User: The target is a bacterial SCP orthologue domain-containing protein, possibly just one domain of it: MPRRTIDDGDGRSALAAVQGGSTARADVATAVRWTLQRLAEDVPGNSVEVRVPPYAAVQAIPGPRHTRGTPPNVVETDAATWIALATGTLRWDEAVEAARVSASGSRADLTEFLPVRLAG

The starting binder is a nanobody, numbered sequentially along its chain: QWQLVESGGGLVQAGGSLRLSCTASGFTFPITRMGWYRQTAGNEREWVALITNFGSTYYADSVKGRFTISRDNAKNTVYLQMNSLKPEDTAVYYCTAVTFGSGGGRYDYWGQGTPVTVSS

A model of the two together, with the target as the first chain:
């Protein structure tokens, strides 16, 4: 995980740029990193890893730690899909059905935690 | 009708290598990950490795550094390269696949298993 915390103003600006059509790497990276940061702040825990390569990964969601001998609880997706999930323009069930998300482990389900709280 | 076809098992001396293959066909929904479990006599199946549709790989602690999972997306085939084999790796190895159907329901699929024996 990057050590830097993204200010909400910077995060909102990057997200607005991406929603407006920006494909600039800096805008995409900041929007992804900030929305993942907000998820981890709002739902803190170590039960699920949420990965959006190459930009970021966070640990989130309360619950038991991963059990040895079972697959880890990991959600993986690309930047466009993550931003759609985080903003609520795509539902979790739609994303997994279309294979736009990889969800491993028995607890890798973000239904209850999406969309991410991005206002205020 | 869906199929998971495994091959590559057999008898090998400790310290040797084997490469398992599993080809998936006939799935109606996209496969989001494939992987391997193994089962020894009298025990529950234990997870070994997985690879996601994004190419990320994960391993059980007992095989890290010795086993490598890879995927040929064009052939819908996963491979498990098993190096530095030990007698405790003796098991029936099962290929697995995961899909999510309509409404986001998860389905796990299992191959018939391919036996691996590692003699001391």
């Amino acid at each position: 995980m990057p050590r830097r915390t993204i200010d909400d103003g910077d995060g909102r600006s990057a997200l607005a740029a991406v929603q407006g059509g920006s494909t600039a790497r800096a805008d995409v990276a900041t929007a992804v990193r900030w929305t993942l940061q907000r998820l981890a702040e709002d739902v803190p825990g170590n039960s699920v890893e949420v990965r959006v390569p190459p930009y970021a990964a966070v640990q989130a969601i309360p619950g038991p730690r991963h059990t040895r001998g079972t697959p880890p609880n990991v959600v993986e997706t690309d930047a466009a899909t993550w931003i759609a999930l985080a903003t609520g323009t795509l539902r979790w069930d739609e994303a997994v059905e279309a294979a736009r998300v990889s969800a491993s482990g028995s607890r890798a389900d973000l239904t209850e935690f999406l969309p991410v709280r991005l206002a205020g | 009708q869906w199929q998971l076809v495994e091959s590559g098992g057999g008898l090998v001396q400790a310290g040797g290598s084997l490469r398992l293959s599993c080809t998936a066909s006939g799935f109606t929904f996209p496969i989001t990950r494939m992987g391997w479990y193994r089962q020894t006599a009298g025990n529950e199946r234990e997870w070994v490795a997985l690879i996601t549709n994004f190419g990320s790989t994960y391993y059980a602690d007992s095989v890290k550094g010795r086993f490598t999972i890879s995927r040929d997306n064009a052939k819908n085939t996963v491979y498990l390269q098993m190096n530095s084999l030990k007698p405790e790796d003796t098991a029936v190895y099962y290929c697995t696949a995961v899909t999510f159907g309509s409404g986001g329901g998860r389905y796990d699929y299992w191959g018939q298993g391919t036996p691996v024996t590692v003699s001391s």

How does it sit?

Model: All structures and binding effects here are computed, not measured. In the binder's CDR2, F54 lies against target E76, T77 and R100 through S102, while S56 and Y58 hydrogen-bond to target E76 and R51, respectively. Framework Y37 and W47 meet the target loop around P71. CDR1 rests on target A99 and S104, and CDR3 reaches target V96, E97 and G105.

User: What does N53L+F100N do to the binder?

Model: N53 hydrogen-bonds to the backbone of target A99, and F100 touches target V96. Predicted binding is far weaker. The variant has no reliable placement, so neither substitution can be singled out.

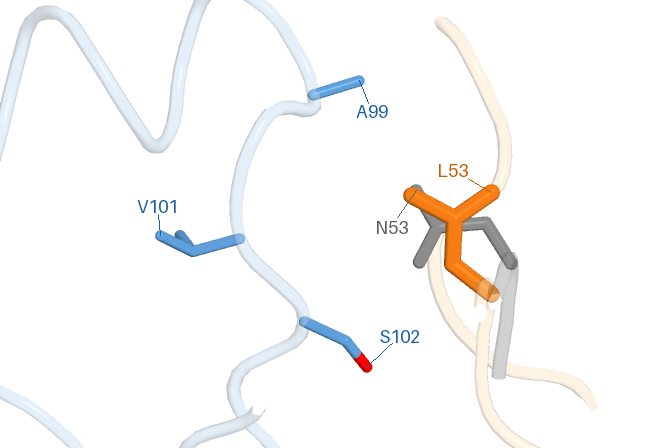
N53L beside target A99, V101 and S102, with the old side chain gray, the new one orange and target residues blue. These views use one predicted model apiece and draw its polar contacts as dashes; the text counts only contacts that most of the models share.

User: And N53W+F54K?

Model: This replaces N53, bonded to target A99, and the F54 ring on the target's E76 to S102 patch. The predicted effect is strongly negative. The geometry is uncertain, but a flexible, charged lysine may be a poor replacement for a flat ring.

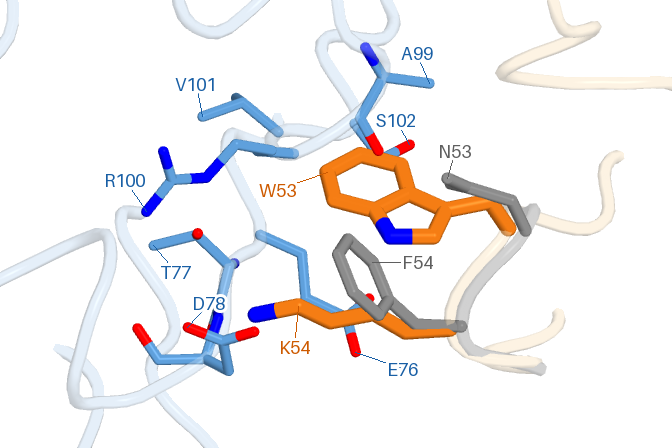
N53W+F54K overlaid on the earlier pose, near target E76, A99 and S102.

User: What about N53T+R106N?

Model: N53 and R106 bond to the target backbone at A99 and G105, respectively. The pair is predicted to diminish binding sharply. No dependable pose emerges, though asparagine may be too short to reach where arginine does.

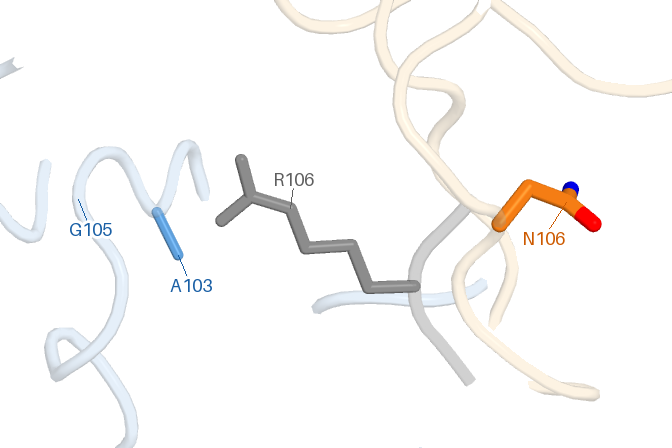
R106N overlaid on the earlier pose, near target A103 and G105.

User: How does V98T+S102K fare?

Model: Binder V98 has no consistent target contact, and binder S102 grazes target E97. Predicted binding is stronger, making this the running best. T98 still lacks a steady partner and K102 only brushes E97. Binder F29 gains contact with E97, while binder G103 loses its backbone bond to it. Lysine's positive charge may suit that acidic residue, but the contacts do not clearly explain the gain.

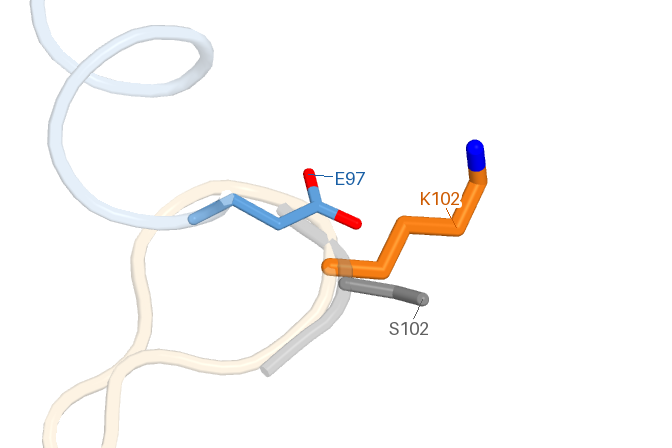
Binder S102K beside target E97.

User: From there, F54L+G101F?

Model: F54 covers the patch around target V101, and G101 skims target E97. Predicted binding is much weaker, with no trustworthy pose. Leucine keeps the hydrophobic character but loses the aromatic face, which may matter here.

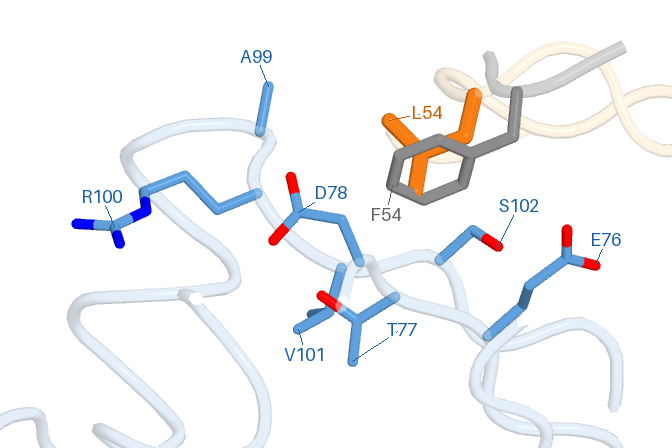
F54L near target E76, V101 and S102.

User: What happens with Y58I+G101K?

Model: Y58 bonds to target R51 and leans on target P72 and V74, while G101 lies at the edge of target E97. The predicted effect is heavily negative. New contacts are uncertain, but isoleucine lacks both the ring and the hydroxyl that tyrosine offers this surface.

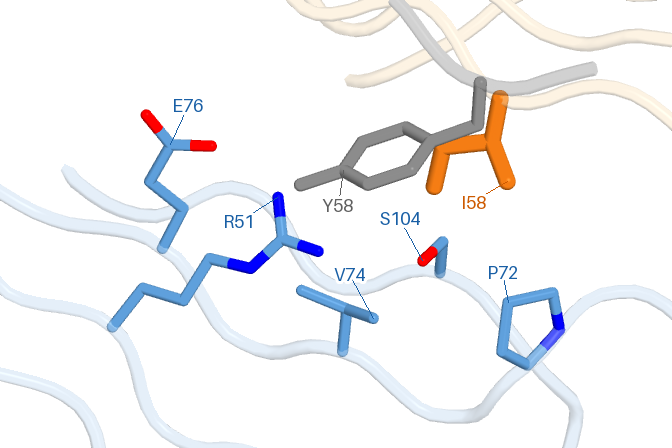
Y58I near target R51, P72 and V74.

User: And F29H+F54S?

Model: F29 rests on target E97, and F54 on the patch around target V101. This step is predicted to diminish binding greatly. The pose is unresolved; making both phenylalanines polar plausibly removes too much hydrophobic surface.

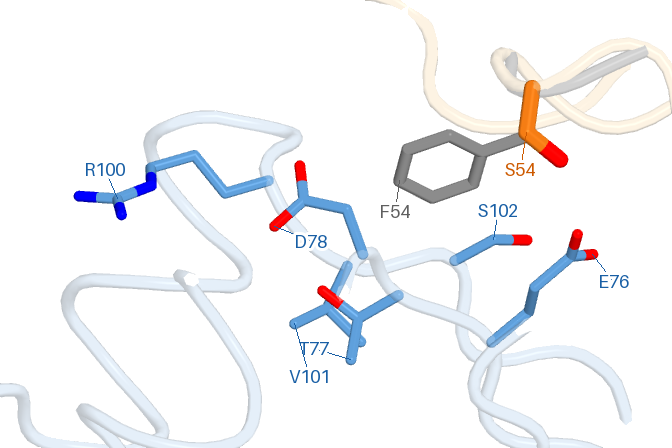
F54S overlaid on the earlier pose, near target E76, V101 and S102.

User: What about F54L+G101R?

Model: Again F54 leaves its patch around target V101, and G101 its light touch on target E97. Predicted binding is far weaker, without a reliable placement. F54L is a suspect, though losing glycine's flexibility could also hurt.

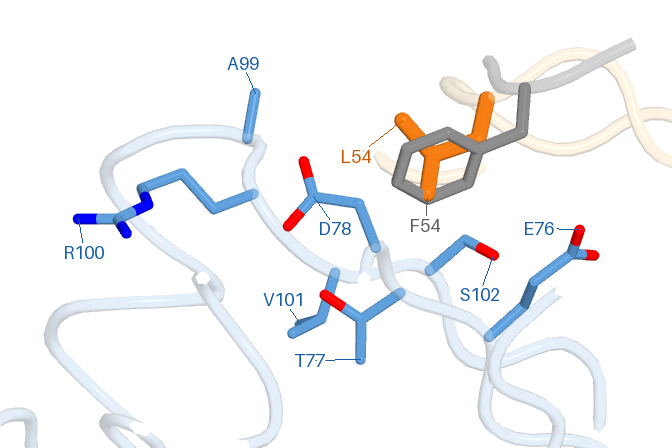
F54L beside target T77, R100 and V101.

User: What does R33L+N53L do?

Model: R33 lies against target S104, and N53 bonds to the backbone of target A99. The pair is predicted to boost binding greatly and joins V98T+S102K in the running best.

L33 keeps the S104 contact, while L53 only grazes A99. Binder R106 adds hydrogen bonds to the backbone of target A103 and S104, and binder G103 regains its bond to target E97. Binder F29 leaves E97, and F54 leaves target R100. Replacing a long, charged arginine with leucine may let CDR3 settle against the target strand. N53L also appears in the unfavorable pair with F100N, so it is no guarantee of improvement, and neither leucine is tested alone.

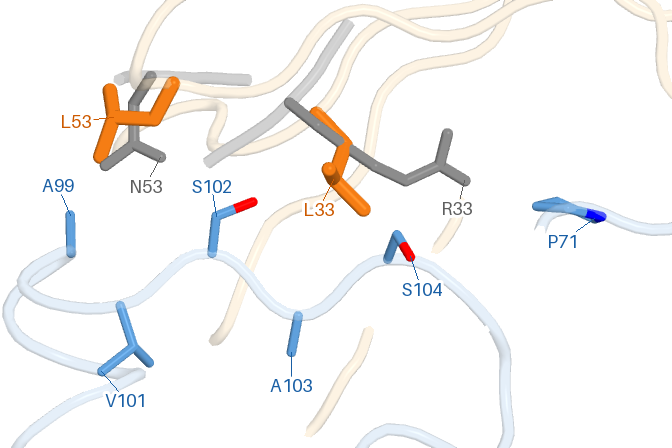
R33L+N53L near target A99, S102 and S104.

User: On that design, S56G+K102S?

Model: S56 hydrogen-bonds to target E76, and K102 now rests against target E97. The predicted effect is strongly negative. Both replacements barely reach those partners, and binder R106 loses its bond to target S104. Binder T32 and T52 gain bonds to target S102 and E76, respectively, which apparently do not make up for the missing hydroxyl and charge.

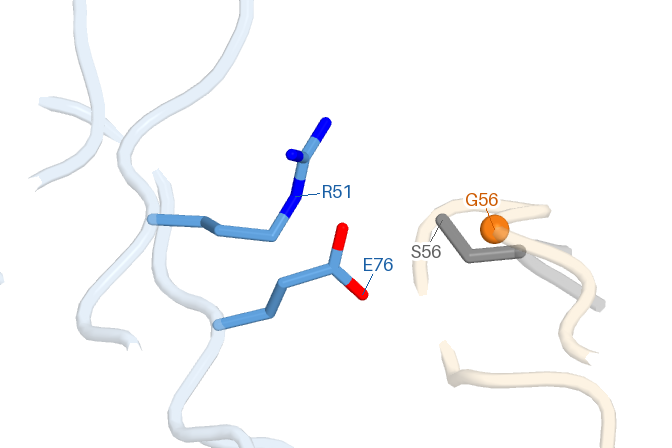
S56G near target R51 and E76.

User: And F54L+K102S?

Model: F54 contacts target E76, V101 and S102, and K102 contacts target E97. Predicted binding is much weaker. No pose is dependable, but the pair may loosen CDR2 and CDR3 together.

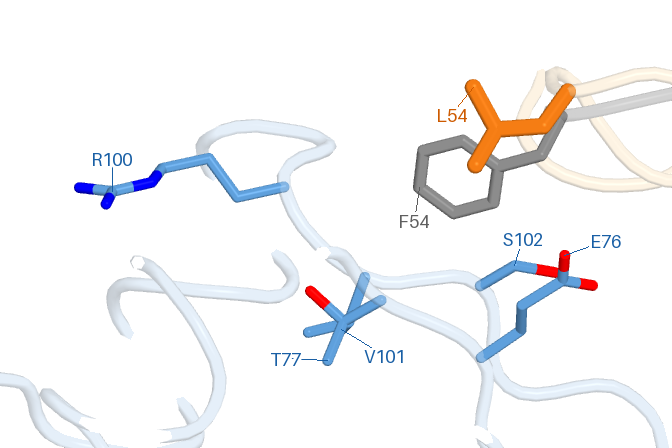
F54L overlaid on the earlier pose, near target E76, V101 and S102.

User: How about G104D+R106K?

Model: Binder G104 skims target D93, V96 and E97, while R106 bonds to the target backbone from A103 to G105. This is predicted to diminish binding severely, and the placement is unclear. Aspartate may be repelled by the acidic helix, and lysine cannot reproduce arginine's spread of hydrogen-bond donors.

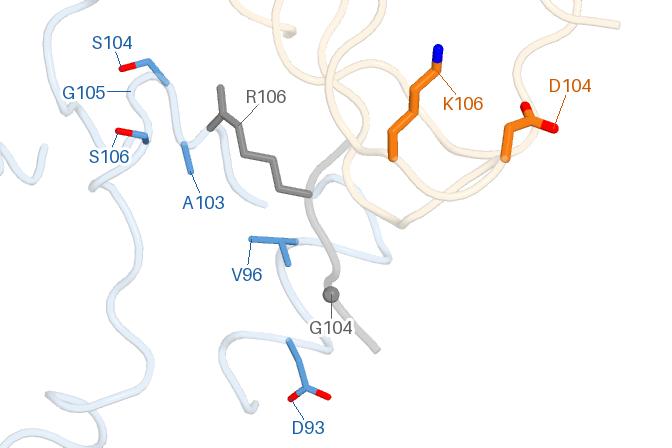
G104D+R106K overlaid on the earlier pose, near target D93, V96 and A103 through G105.

User: What about T52W+G104Y?

Model: T52 touches target S102, and G104 brushes the target helix around V96. The predicted effect is very negative, with no credible pose. Two large rings may not fit where small residues sit.

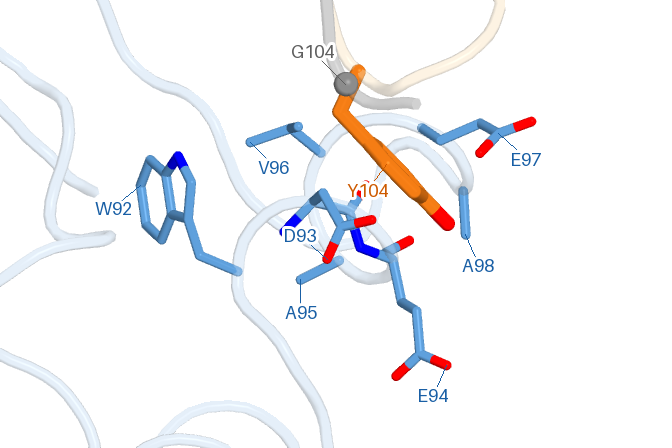
G104Y overlaid on the earlier pose, near target D93, V96 and E97.

User: And L33N+F54W?

Model: L33 touches target S104, and F54 touches target E76, V101 and S102. Predicted binding is weaker. N33 keeps the S104 contact and bonds to target S102 and A103. W54 bonds to the backbone of target E76 and touches target T77, but leaves V101 and S102. Among other shifts, binder R106 loses its bonds to target A103 and S104. The new hydrogen bonds seem not to repay the disturbed fit.

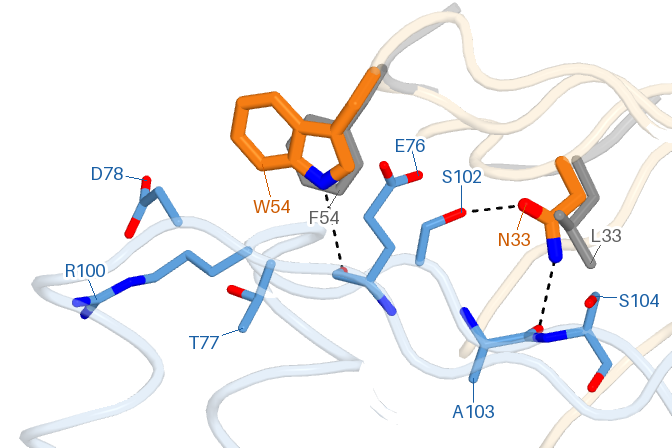
L33N+F54W near target E76, T77, S102 and S104.

User: What does F54L+F100N do?

Model: F54 lies on the patch around target V101, and F100 on target V96. Predicted binding is far weaker. The geometry is uncertain, but removing both rings probably costs hydrophobic contact at separate sites.

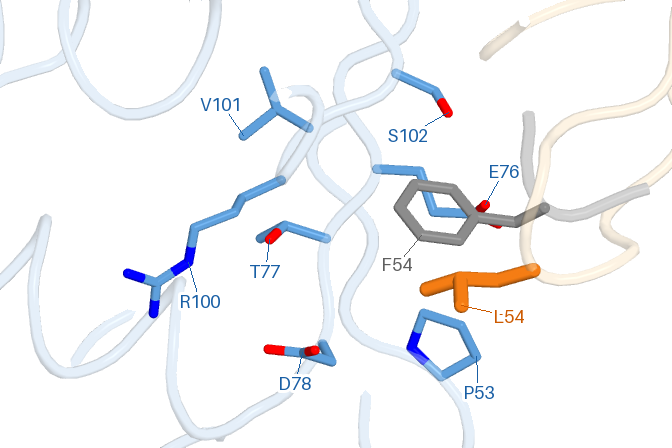
F54L near target E76, V101 and S102.

User: How does F54W+R106H fare?

Model: F54 meets target E76, V101 and S102, and R106 holds the target backbone from A103 to G105. The pair is predicted to diminish binding sharply, leaving no reliable pose. Tryptophan may be too bulky, and histidine too short.

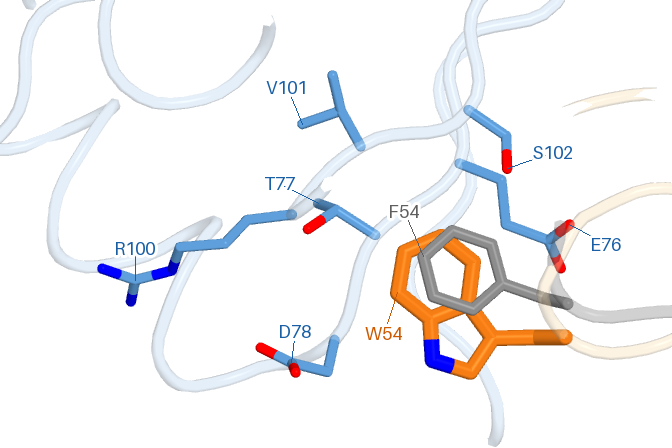
F54W near target E76, T77 and V101.

User: And S56R+K102S?

Model: S56 bonds to target E76, and K102 leans on target E97. The predicted effect is strongly negative. R56 forms a salt bridge with E76 but presses against the positively charged target R51. Binder F54 loses E76, and binder S102 only grazes E97. Repulsion may offset the salt bridge, although K102S could also account for the loss.

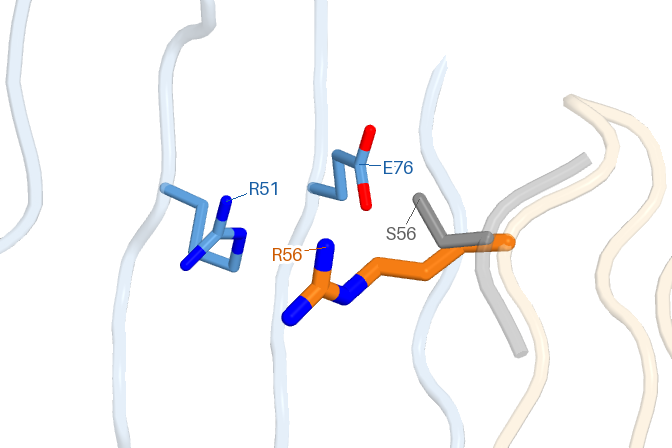
S56R near target R51 and E76.

User: Which design is best overall?

Model: The best carries R33L+N53L+V98T+S102K: QWQLVESGGGLVQAGGSLRLSCTASGFTFPITLMGWYRQTAGNEREWVALITLFGSTYYADSVKGRFTISRDNAKNTVYLQMNSLKPEDTAVYYCTATTFGKGGGRYDYWGQGTPVTVSS

Its predicted binding is far stronger than the starting design's, with moderate confidence in the modelled interface.

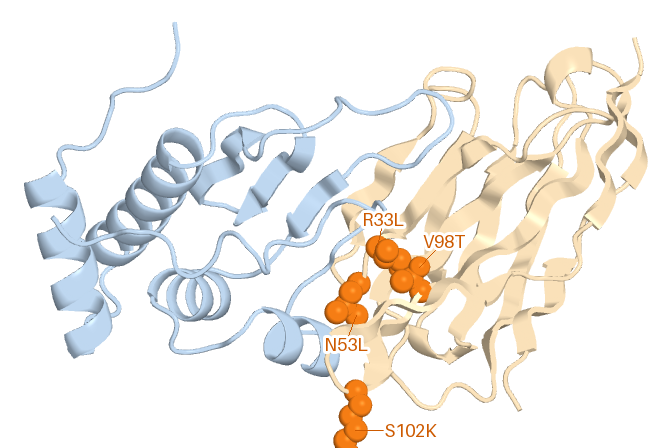
The final complex, with the target pale blue, the binder pale orange and side chains that differ from the start as orange spheres.

User: What does this target want from a binder?

Model: Substitutions come in pairs here, so individual preferences are inferences. The predictions favor phenylalanine at binder position 54 against target E76, V101 and S102, a small hydrogen-bond donor at 56 for E76, and arginine at 106 for the target backbone from A103 to G105. They favor leucines together at binder 33 and 53, and T98 together with K102, whose positive charge lies by target E97.

The best design also keeps aromatic Y37, W47 and Y58 around target P71 and P72, and F100 on target V96, though the two framework positions are untested.

The predictions argue against replacing F54 with either smaller or larger residues, shortening R106, or adding bulk or charge at binder G101 and G104. They also caution against a large ring at binder 52 and a positive charge beside target R51.